# Fitting a nanobody to a greasy helical face with charged edges

A helical surface that mixes oily and charged residues sets a binder two problems at once. The oily part calls for nonpolar side chains of the right size, while each charge at the rim calls for a partner of opposite sign or a polar neighbor. The target here, an HPt domain-containing protein from Sphingobacterium, presents such a surface, and the binder is a nanobody that meets it mainly through its three variable loops. Each effect described below rests on how a structure prediction model scored the interface; structures and outcomes alike were computed, not measured.

Target sequence: MSKYLYIQPDLIKNNMFGDDQMIKTFIGMYLTHCQTDFNNLSQAVEQQDLAEISSKAHHMKPTMAYIGAKELHVQFQVLETAARRGTDLALILPLFHDLKKQFNHVMMELDHFYSSLS

Starting nanobody sequence: QVQLQESGGGLVQAGGSLRLSCTASGRTFSILTMGWFRQAPGKEREFVATVLMGDGYTDYADSVKGRFTISRDNAKNTVYLQMNSLKPEDTAVYYCAALVRTDRRYFYIENYWGQGTQVTVSS

Folding the sequences together gives this model.
């Protein structure tokens, strides 16, 4: 039974050629830098800057794909596209609320996976 | 194409209540967010309330919190705006808006607007 609902450890291992030390090093960096990048997106939302929202959401997509967070990857794509089209921020904010909740779940799973590596 | 049809506007005395509704029709993959905006004469359109159609998360403009409630009926692709304790400052044309994903395969996100419904609050 998989412990992971949002990330794909097997995909991560395949992307890193199964080297546990390499995996642990990358995931450690991701736990820090991914949160920083998400905070930058959050700031763009707070500043109501659609161009920055689109840019920061775009930046998050490859990071999510790398860890196999398929659903969150789609959510960043939706947010990026809505912002790029100039959608009124009030229609975007509920999407960001849901995305933030899912992002926090992904980060929890990633931390657990990190701790499980030797 | 998606069409939004508002109803429920009208004339009401200050302190009174109105309920607006908005029904979305047409081909969609999913409706993501629906909401209400309003525009008073000579003023810019302003946000009133939104709801995330999936889990029902809502957001409100500060000026209407505690007086207005947005709700949804996913079976009917309809949202409602219950407006209580109406003030003359609430007088405006109220527009329904929807953010829609129109196709599953292609990431097409489109924003649609209704025609608007007049709400007039007399003192």
């Amino acid at each position: 039974m998989s412990k992971y609902l949002y990330i794909q450890p097997d995909l991560i291992k395949n992307n890193m050629f199964g080297d546990d030390q390499m995996i642990k090093t990358f995931i450690g960096m991701y736990l820090t830098h991914c949160q920083t990048d998400f905070n930058n997106l959050s700031q763009a939302v707070e500043q109501q800057d659609l161009a920055e929202i689109s840019s920061k959401a775009h930046h998050m997509k490859p990071t999510m794909a790398y860890i196999g967070a398929k659903e969150l990857h789609v959510q960043f794509q939706v947010l990026e596209t809505a912002a790029r089209r100039g959608t009124d921020l009030a229609l975007i904010l509920p999407l960001f609320h849901d995305l933030k909740k899912q992002f926090n779940h992904v980060m929890m799973e990633l931390d657990h996976f990190y701790s499980s590596l030797s | 194409q998606v069409q939004l049809q508002e109803s429920g506007g009208g004339l009401v005395q200050a302190g009174g209540s109105l309920r607006l509704s908005c029904t979305a029709s047409g081909r969609t993959f999913s409706i993501l967010t629906m909401g209400w905006f309003r525009q008073a004469p000579g003023k810019e359109r302003e946000f009133v309330a939104t709801v995330l159609m999936g889990d029902g998360y809502t957001d409100y403009a500060d000026s209407v919190k505690g007086r207005f409630t947005i709700s949804r009926d996913n079976a009917k692709n309809t949202v409602y705006l219950q407006m209580n304790s109406l003030k003359p400052e609430d007088t405006a044309v109220y527009y329904c808006a929807a953010l829609v994903r129109t196709d599953r395969r292609y990431f097409y996100i489109e924003n649609y607007w209704g025609q608007g419904t007049q709400v007039t609050v007399s003192s």

Residues are numbered sequentially along each chain shown, not by an antibody scheme. In the starting design, the binder's first loop lay over the target's Leu91, Pro94 and Leu95. Its second loop reached Pro94, His97, Asp98 and Lys101, and its third ran along Val74, Gln77, Val78, Thr81 and Ala82 to Arg85. This was the first current lead.

## The second loop and the charged end of the third

The first design carried Leu52Ile/Tyr57Arg, two replacements in the binder's second loop. It scored below the current lead, which stayed in place. Leu52 had touched the target's Pro94 and Asp98, and Tyr57 had lain against Pro94 and His97. The model gave no reliable placement for the new side chains. Loss of the aromatic ring at 57 may have contributed, but the pair cannot show which replacement mattered.

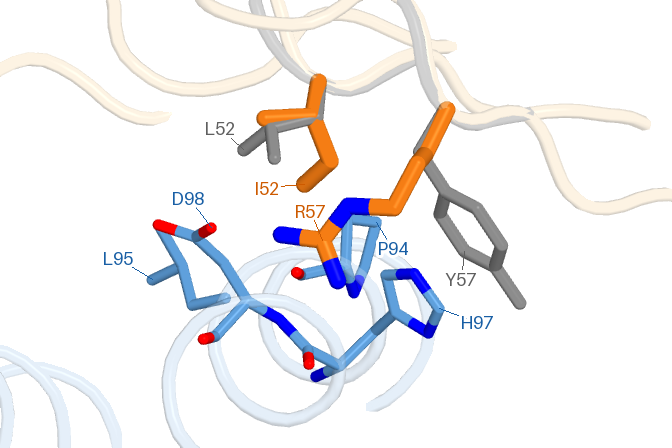
Leu52Ile/Tyr57Arg near the target's Pro94, Leu95, His97 and Asp98, laid onto the earlier design's pose, with old side chains gray, new ones orange and target residues blue. Throughout, dashed lines are the polar contacts of just the one model drawn; the text counts only contacts that most of the models share.

Next came Glu110Arg, near the end of the binder's third loop. This replacement was expected to hurt binding, and Glu110 was kept. The glutamate had formed a salt bridge with the target's Arg85. Arginine reverses the charge, so the likely reason is repulsion between two positive groups where there had been attraction, although the new contacts could not be read with confidence.

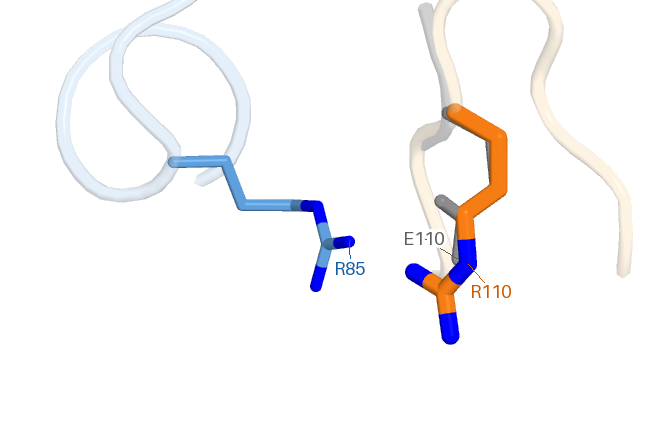
Glu110Arg beside the target's Arg85.

Tyr57Ile then changed position 57 alone. The design was expected to be a weaker binder than the current lead, so Tyr57 remained. Tyrosine had rested against the target's Pro94 and His97; where isoleucine would sit was left uncertain. Isoleucine is nonpolar but smaller and has no ring, which suggests that oiliness alone did not make up for the lost aromatic side chain.

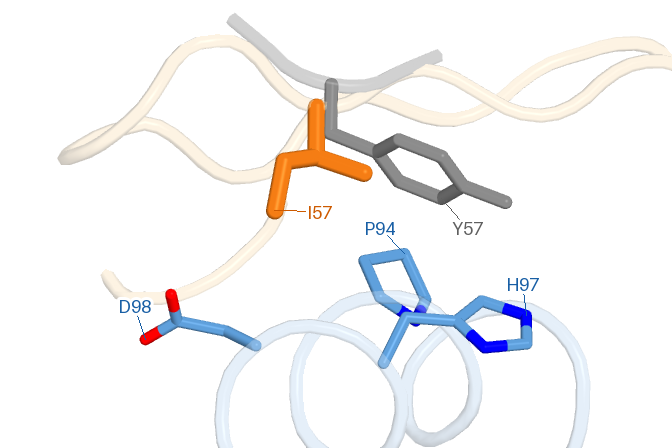
Tyr57Ile near the target's Pro94, His97 and Asp98.

## The first loop and its neighbors

Thr33Ser/Ile109Leu joined a replacement in the first loop to one in the third. Predicted binding was far weaker, and neither change was carried forward. The side chain of Thr33 had hydrogen-bonded to the backbone of the target's Leu91 while touching Leu91 and Pro94. Ile109 had covered Val78, Thr81 and Ala82, and its backbone had hydrogen-bonded to Arg85. Both replacements are chemically mild, and with no dependable new contacts to compare, the size of the drop stays unexplained and unassigned.

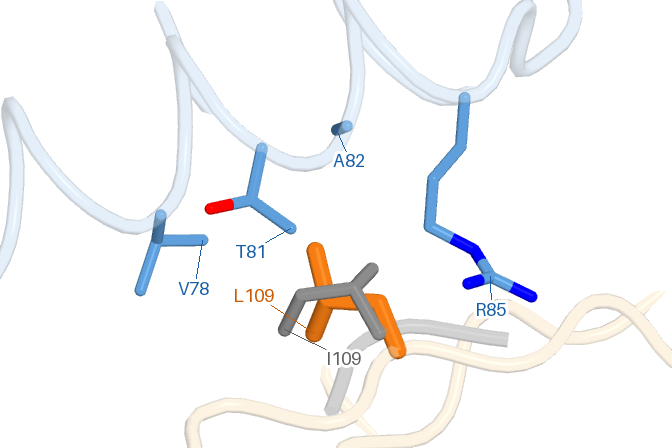
Ile109Leu, one of the two replacements, near the target's Val78, Thr81, Ala82 and Arg85.

Leu32Met changed a neighboring residue of the first loop. It was computed to be unfavorable, and the current lead kept Leu32. Leucine had sat against the target's Leu95, but the methionine could not be placed securely. Both side chains are nonpolar, so a loss of oily character is not the answer; the more flexible shape of methionine may have suited this spot less well.

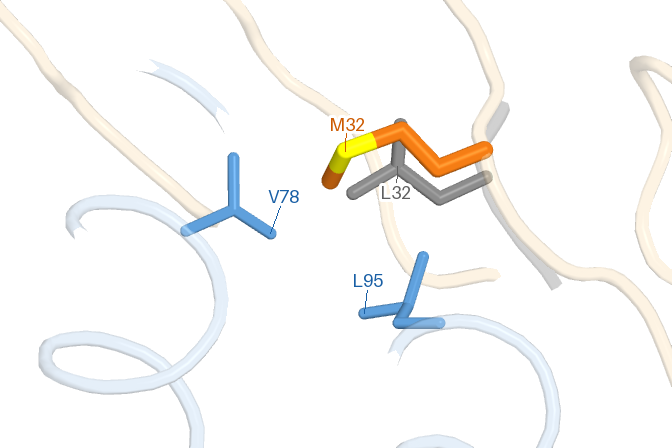
Leu32Met near the target's Val78 and Leu95.

Gly54Ser gave the second loop a small polar side chain. This design scored above the current lead and replaced it, so Ser54 was carried forward. Glycine had made no lasting contact with the target, whereas serine came just within reach of Asp98. A small polar group is a reasonable neighbor for an acid, though so slight a contact explains the gain only in part.

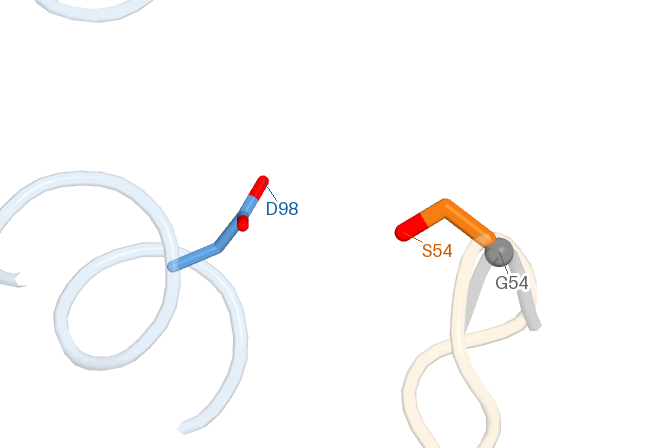
Gly54Ser beside the target's Asp98.

Thr33Ile/Tyr57Arg was built on that new lead. It was expected to be a much weaker binder, and both replacements were dropped. Thr33 had held its hydrogen bond to the Leu91 backbone and its contacts with Leu91 and Pro94, while Tyr57 had covered Pro94 and His97. No trustworthy arrangement emerged for either new side chain. Arginine again removed the ring at 57, which may have played a part, but the share due to isoleucine cannot be told.

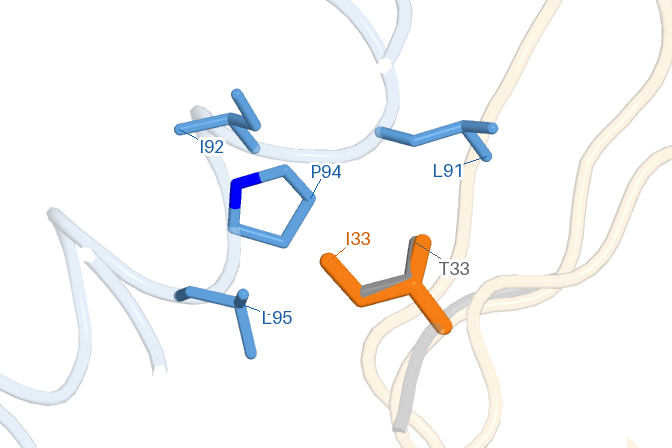
Thr33Ile, one of the two replacements, near the target's Leu91, Ile92, Pro94 and Leu95, laid onto the earlier design's pose.

Thr33Val tested position 33 by itself. The replacement was expected to help, and the design became the current lead, now with Val33 and Ser54. Valine cannot make threonine's side-chain hydrogen bond to the Leu91 backbone, but it kept contact with the target's Leu91 and Pro94 and added Leu95. Valine is close to threonine in size and fully nonpolar, so a better match to this oily patch probably outweighed the lost bond.

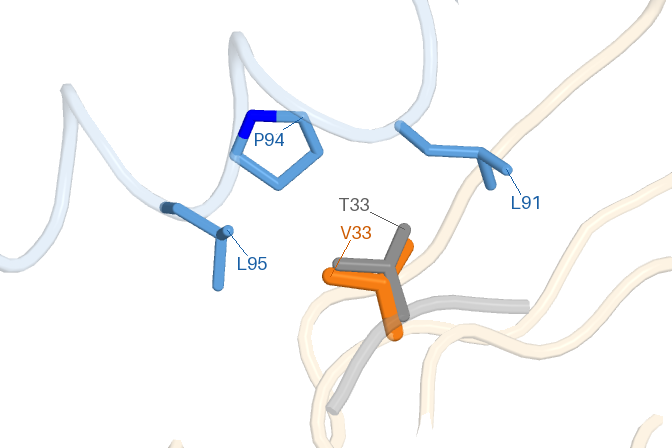
Thr33Val among the target's Leu91, Pro94 and Leu95.

## The third loop along Val78 and Thr81

Phe107Tyr added a hydroxyl group to an aromatic residue of the third loop. The design scored level with the current lead, so phenylalanine was retained. Phe107 had touched the target's Val74, Gln77 and Val78; tyrosine kept only Gln77, and nearby Ile109 lost Ala82. These lost contacts would suggest a penalty, yet none was predicted. Perhaps the polar hydroxyl was tolerated beside the polar glutamine.

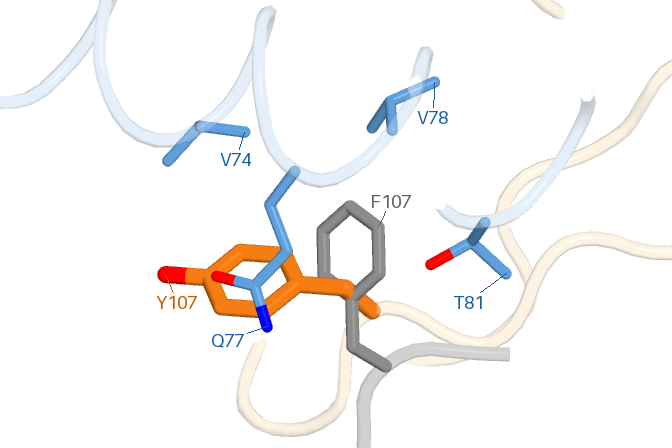
Phe107Tyr near the target's Val74, Gln77, Val78 and Thr81.

Tyr106Gly/Ile109Val changed two positions in the same loop. Predicted binding was stronger, and both replacements joined the current lead. Tyr106 had made no lasting contact, while the backbone of Gly106 formed a hydrogen bond to the target's Thr81. Val109 held on to Val78 and Thr81 but gave up Ala82 and the backbone hydrogen bond to Arg85. Elsewhere, Leu99 gained Leu91 and Arg101 gained Val78, while Tyr57 lost Pro94 and Phe107 lost Val78. The new bond may have helped, but the credit belongs to the pair.

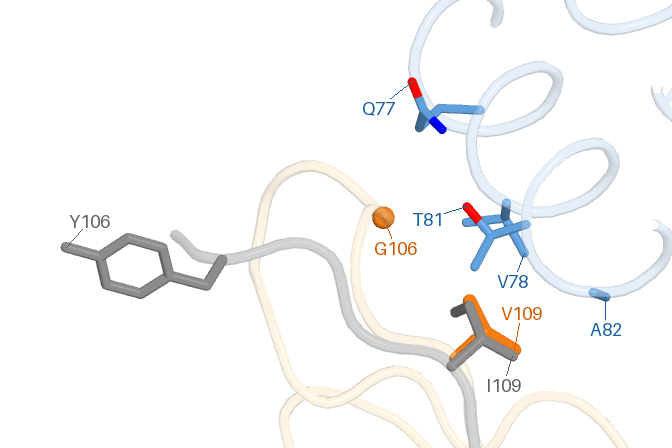
Tyr106Gly/Ile109Val near the target's Gln77, Val78, Thr81 and Ala82.

## All three loops around the leucines and Val78

Val33Gly returned to the first loop. It was computed to be strongly unfavorable, and Val33 stayed. Valine had been touching the target's Leu91, Pro94 and Leu95. Glycine has no side chain with which to cover them, which probably accounts for much of the loss, even though the resulting arrangement was too uncertain to read.

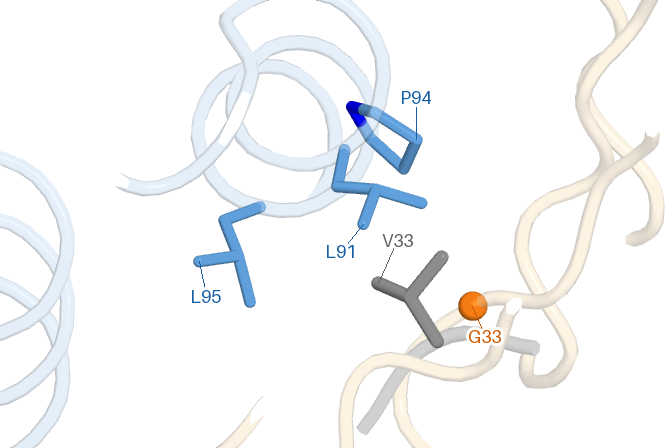
Val33Gly near the target's Leu91, Pro94 and Leu95.

Leu52Phe/Arg101Leu paired the second loop with the third. The design scored far below the current lead, and neither replacement was kept. Leu52 had met the target's Pro94 and Asp98, and Arg101 had met Val78; afterward, neither position held a stable contact with the target. Phenylalanine is bulkier than leucine and may have fitted poorly, but the pair alone does not separate the two effects.

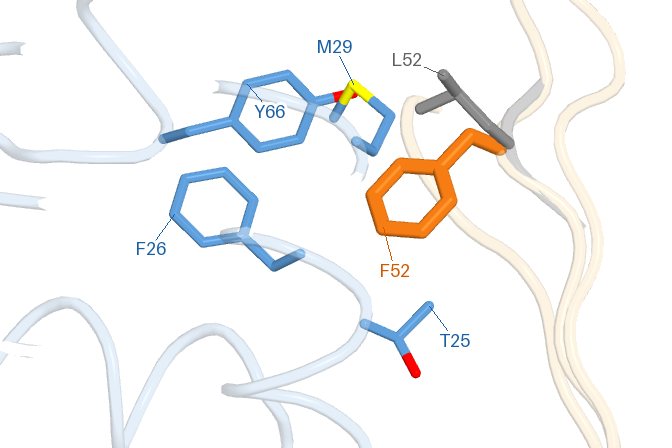
Leu52Phe near the target's Thr25, Phe26, Met29 and Tyr66, with the old binder laid onto the new pose.

Arg101Leu/Phe107Tyr kept one of those replacements and changed its partner. Predicted binding was essentially unchanged, so the current lead held. Leu101 touched Val78 just as Arg101 had, and Tyr107 stayed against Gln77 like the phenylalanine before it. With both contacts preserved, a level result is unsurprising. It also suggests that Arg101Leu alone was not behind the earlier large drop, which casts more suspicion on Leu52Phe without proving it.

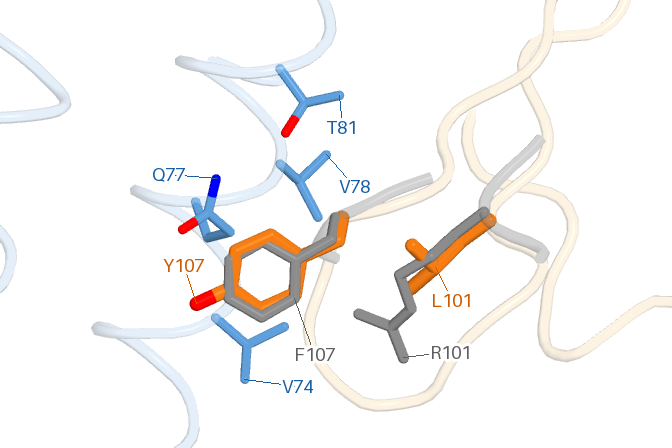
Arg101Leu/Phe107Tyr near the target's Val74, Gln77, Val78 and Thr81.

Phe107Tyr was then tried alone on this lead. It was expected neither to help nor to hurt, and Phe107 was kept. Both side chains rested against the target's Gln77. The added hydroxyl brought no new contact, in keeping with the neutral outcome.

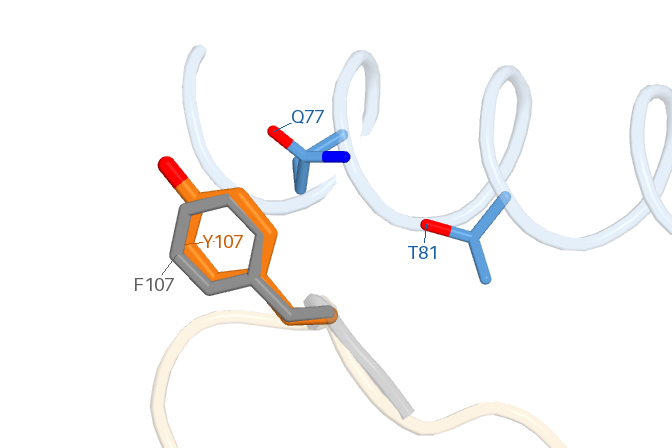
Phe107Tyr near the target's Gln77 and Thr81.

Val33Phe placed a large aromatic residue in the first loop. The design was expected to be a far weaker binder, and Val33 was retained. Valine had contacted Leu91, Pro94 and Leu95, whereas the phenylalanine had no dependable position. Since both are nonpolar, size is the likelier problem: the space that suited valine was probably too small for a ring.

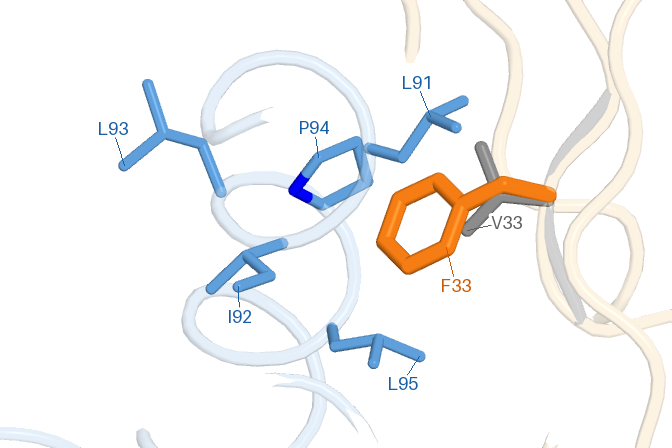
Val33Phe near the target's Leu91, Ile92, Leu93, Pro94 and Leu95, laid onto the earlier design's pose.

## The assembled interface

The best design overall carried Thr33Val, Gly54Ser, Tyr106Gly and Ile109Val, and it scored far above the starting nanobody. In its predicted complex, Ser54 hydrogen-bonded to the target's Asp98, a firmer contact than when serine was introduced.

Best design sequence: QVQLQESGGGLVQAGGSLRLSCTASGRTFSILVMGWFRQAPGKEREFVATVLMSDGYTDYADSVKGRFTISRDNAKNTVYLQMNSLKPEDTAVYYCAALVRTDRRGFYVENYWGQGTQVTVSS

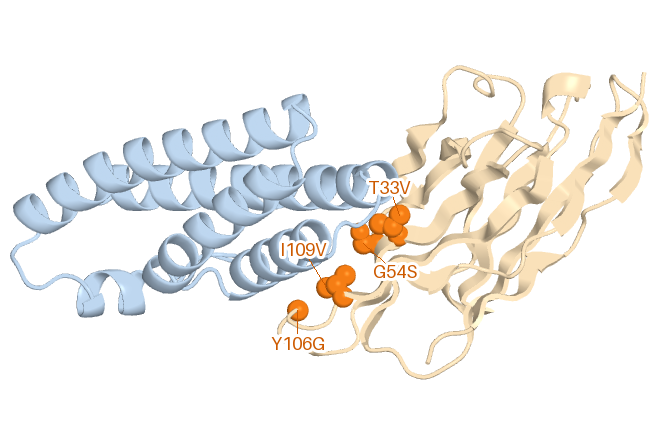
The whole complex, with the target pale blue, the binder pale orange and the side chains that differ from the start shown as orange spheres.

## What this target wants from a binder

The center of the site is the target's oily patch of Leu91, Pro94 and Leu95. For binder position 33, the predictions favored valine: nonpolar and moderate in size. Glycine left the patch uncovered and phenylalanine was probably too large, both with heavy predicted losses. Serine and isoleucine also appeared in poor designs, but only alongside other changes. Leucine was favored over methionine at 32. At 52, leucine remained the safest choice, although isoleucine and phenylalanine were never tested alone.

Around the rim, the predictions favored matching charge and polarity. Glu110 suited the target's Arg85, and an arginine there was unfavorable. Asp55 paired with Lys101 throughout the lead designs, despite lying near the like-charged Asp98, but it was never varied. Serine at 54 was favored beside Asp98. Tyrosine at 57 was favored near His97; isoleucine was worse, and arginine appeared only in weaker pairs.

Along Val78 and Thr81, glycine at 106 with valine at 109 was favored as a pair, so neither deserves separate credit. Position 107 accepted phenylalanine or tyrosine equally well against Gln77. Position 101 appeared to tolerate leucine in place of arginine, judging by a neutral pair. What the predictions advise against, then, is an empty or overfilled center, a positive charge facing Arg85, and the loss of the ring at 57.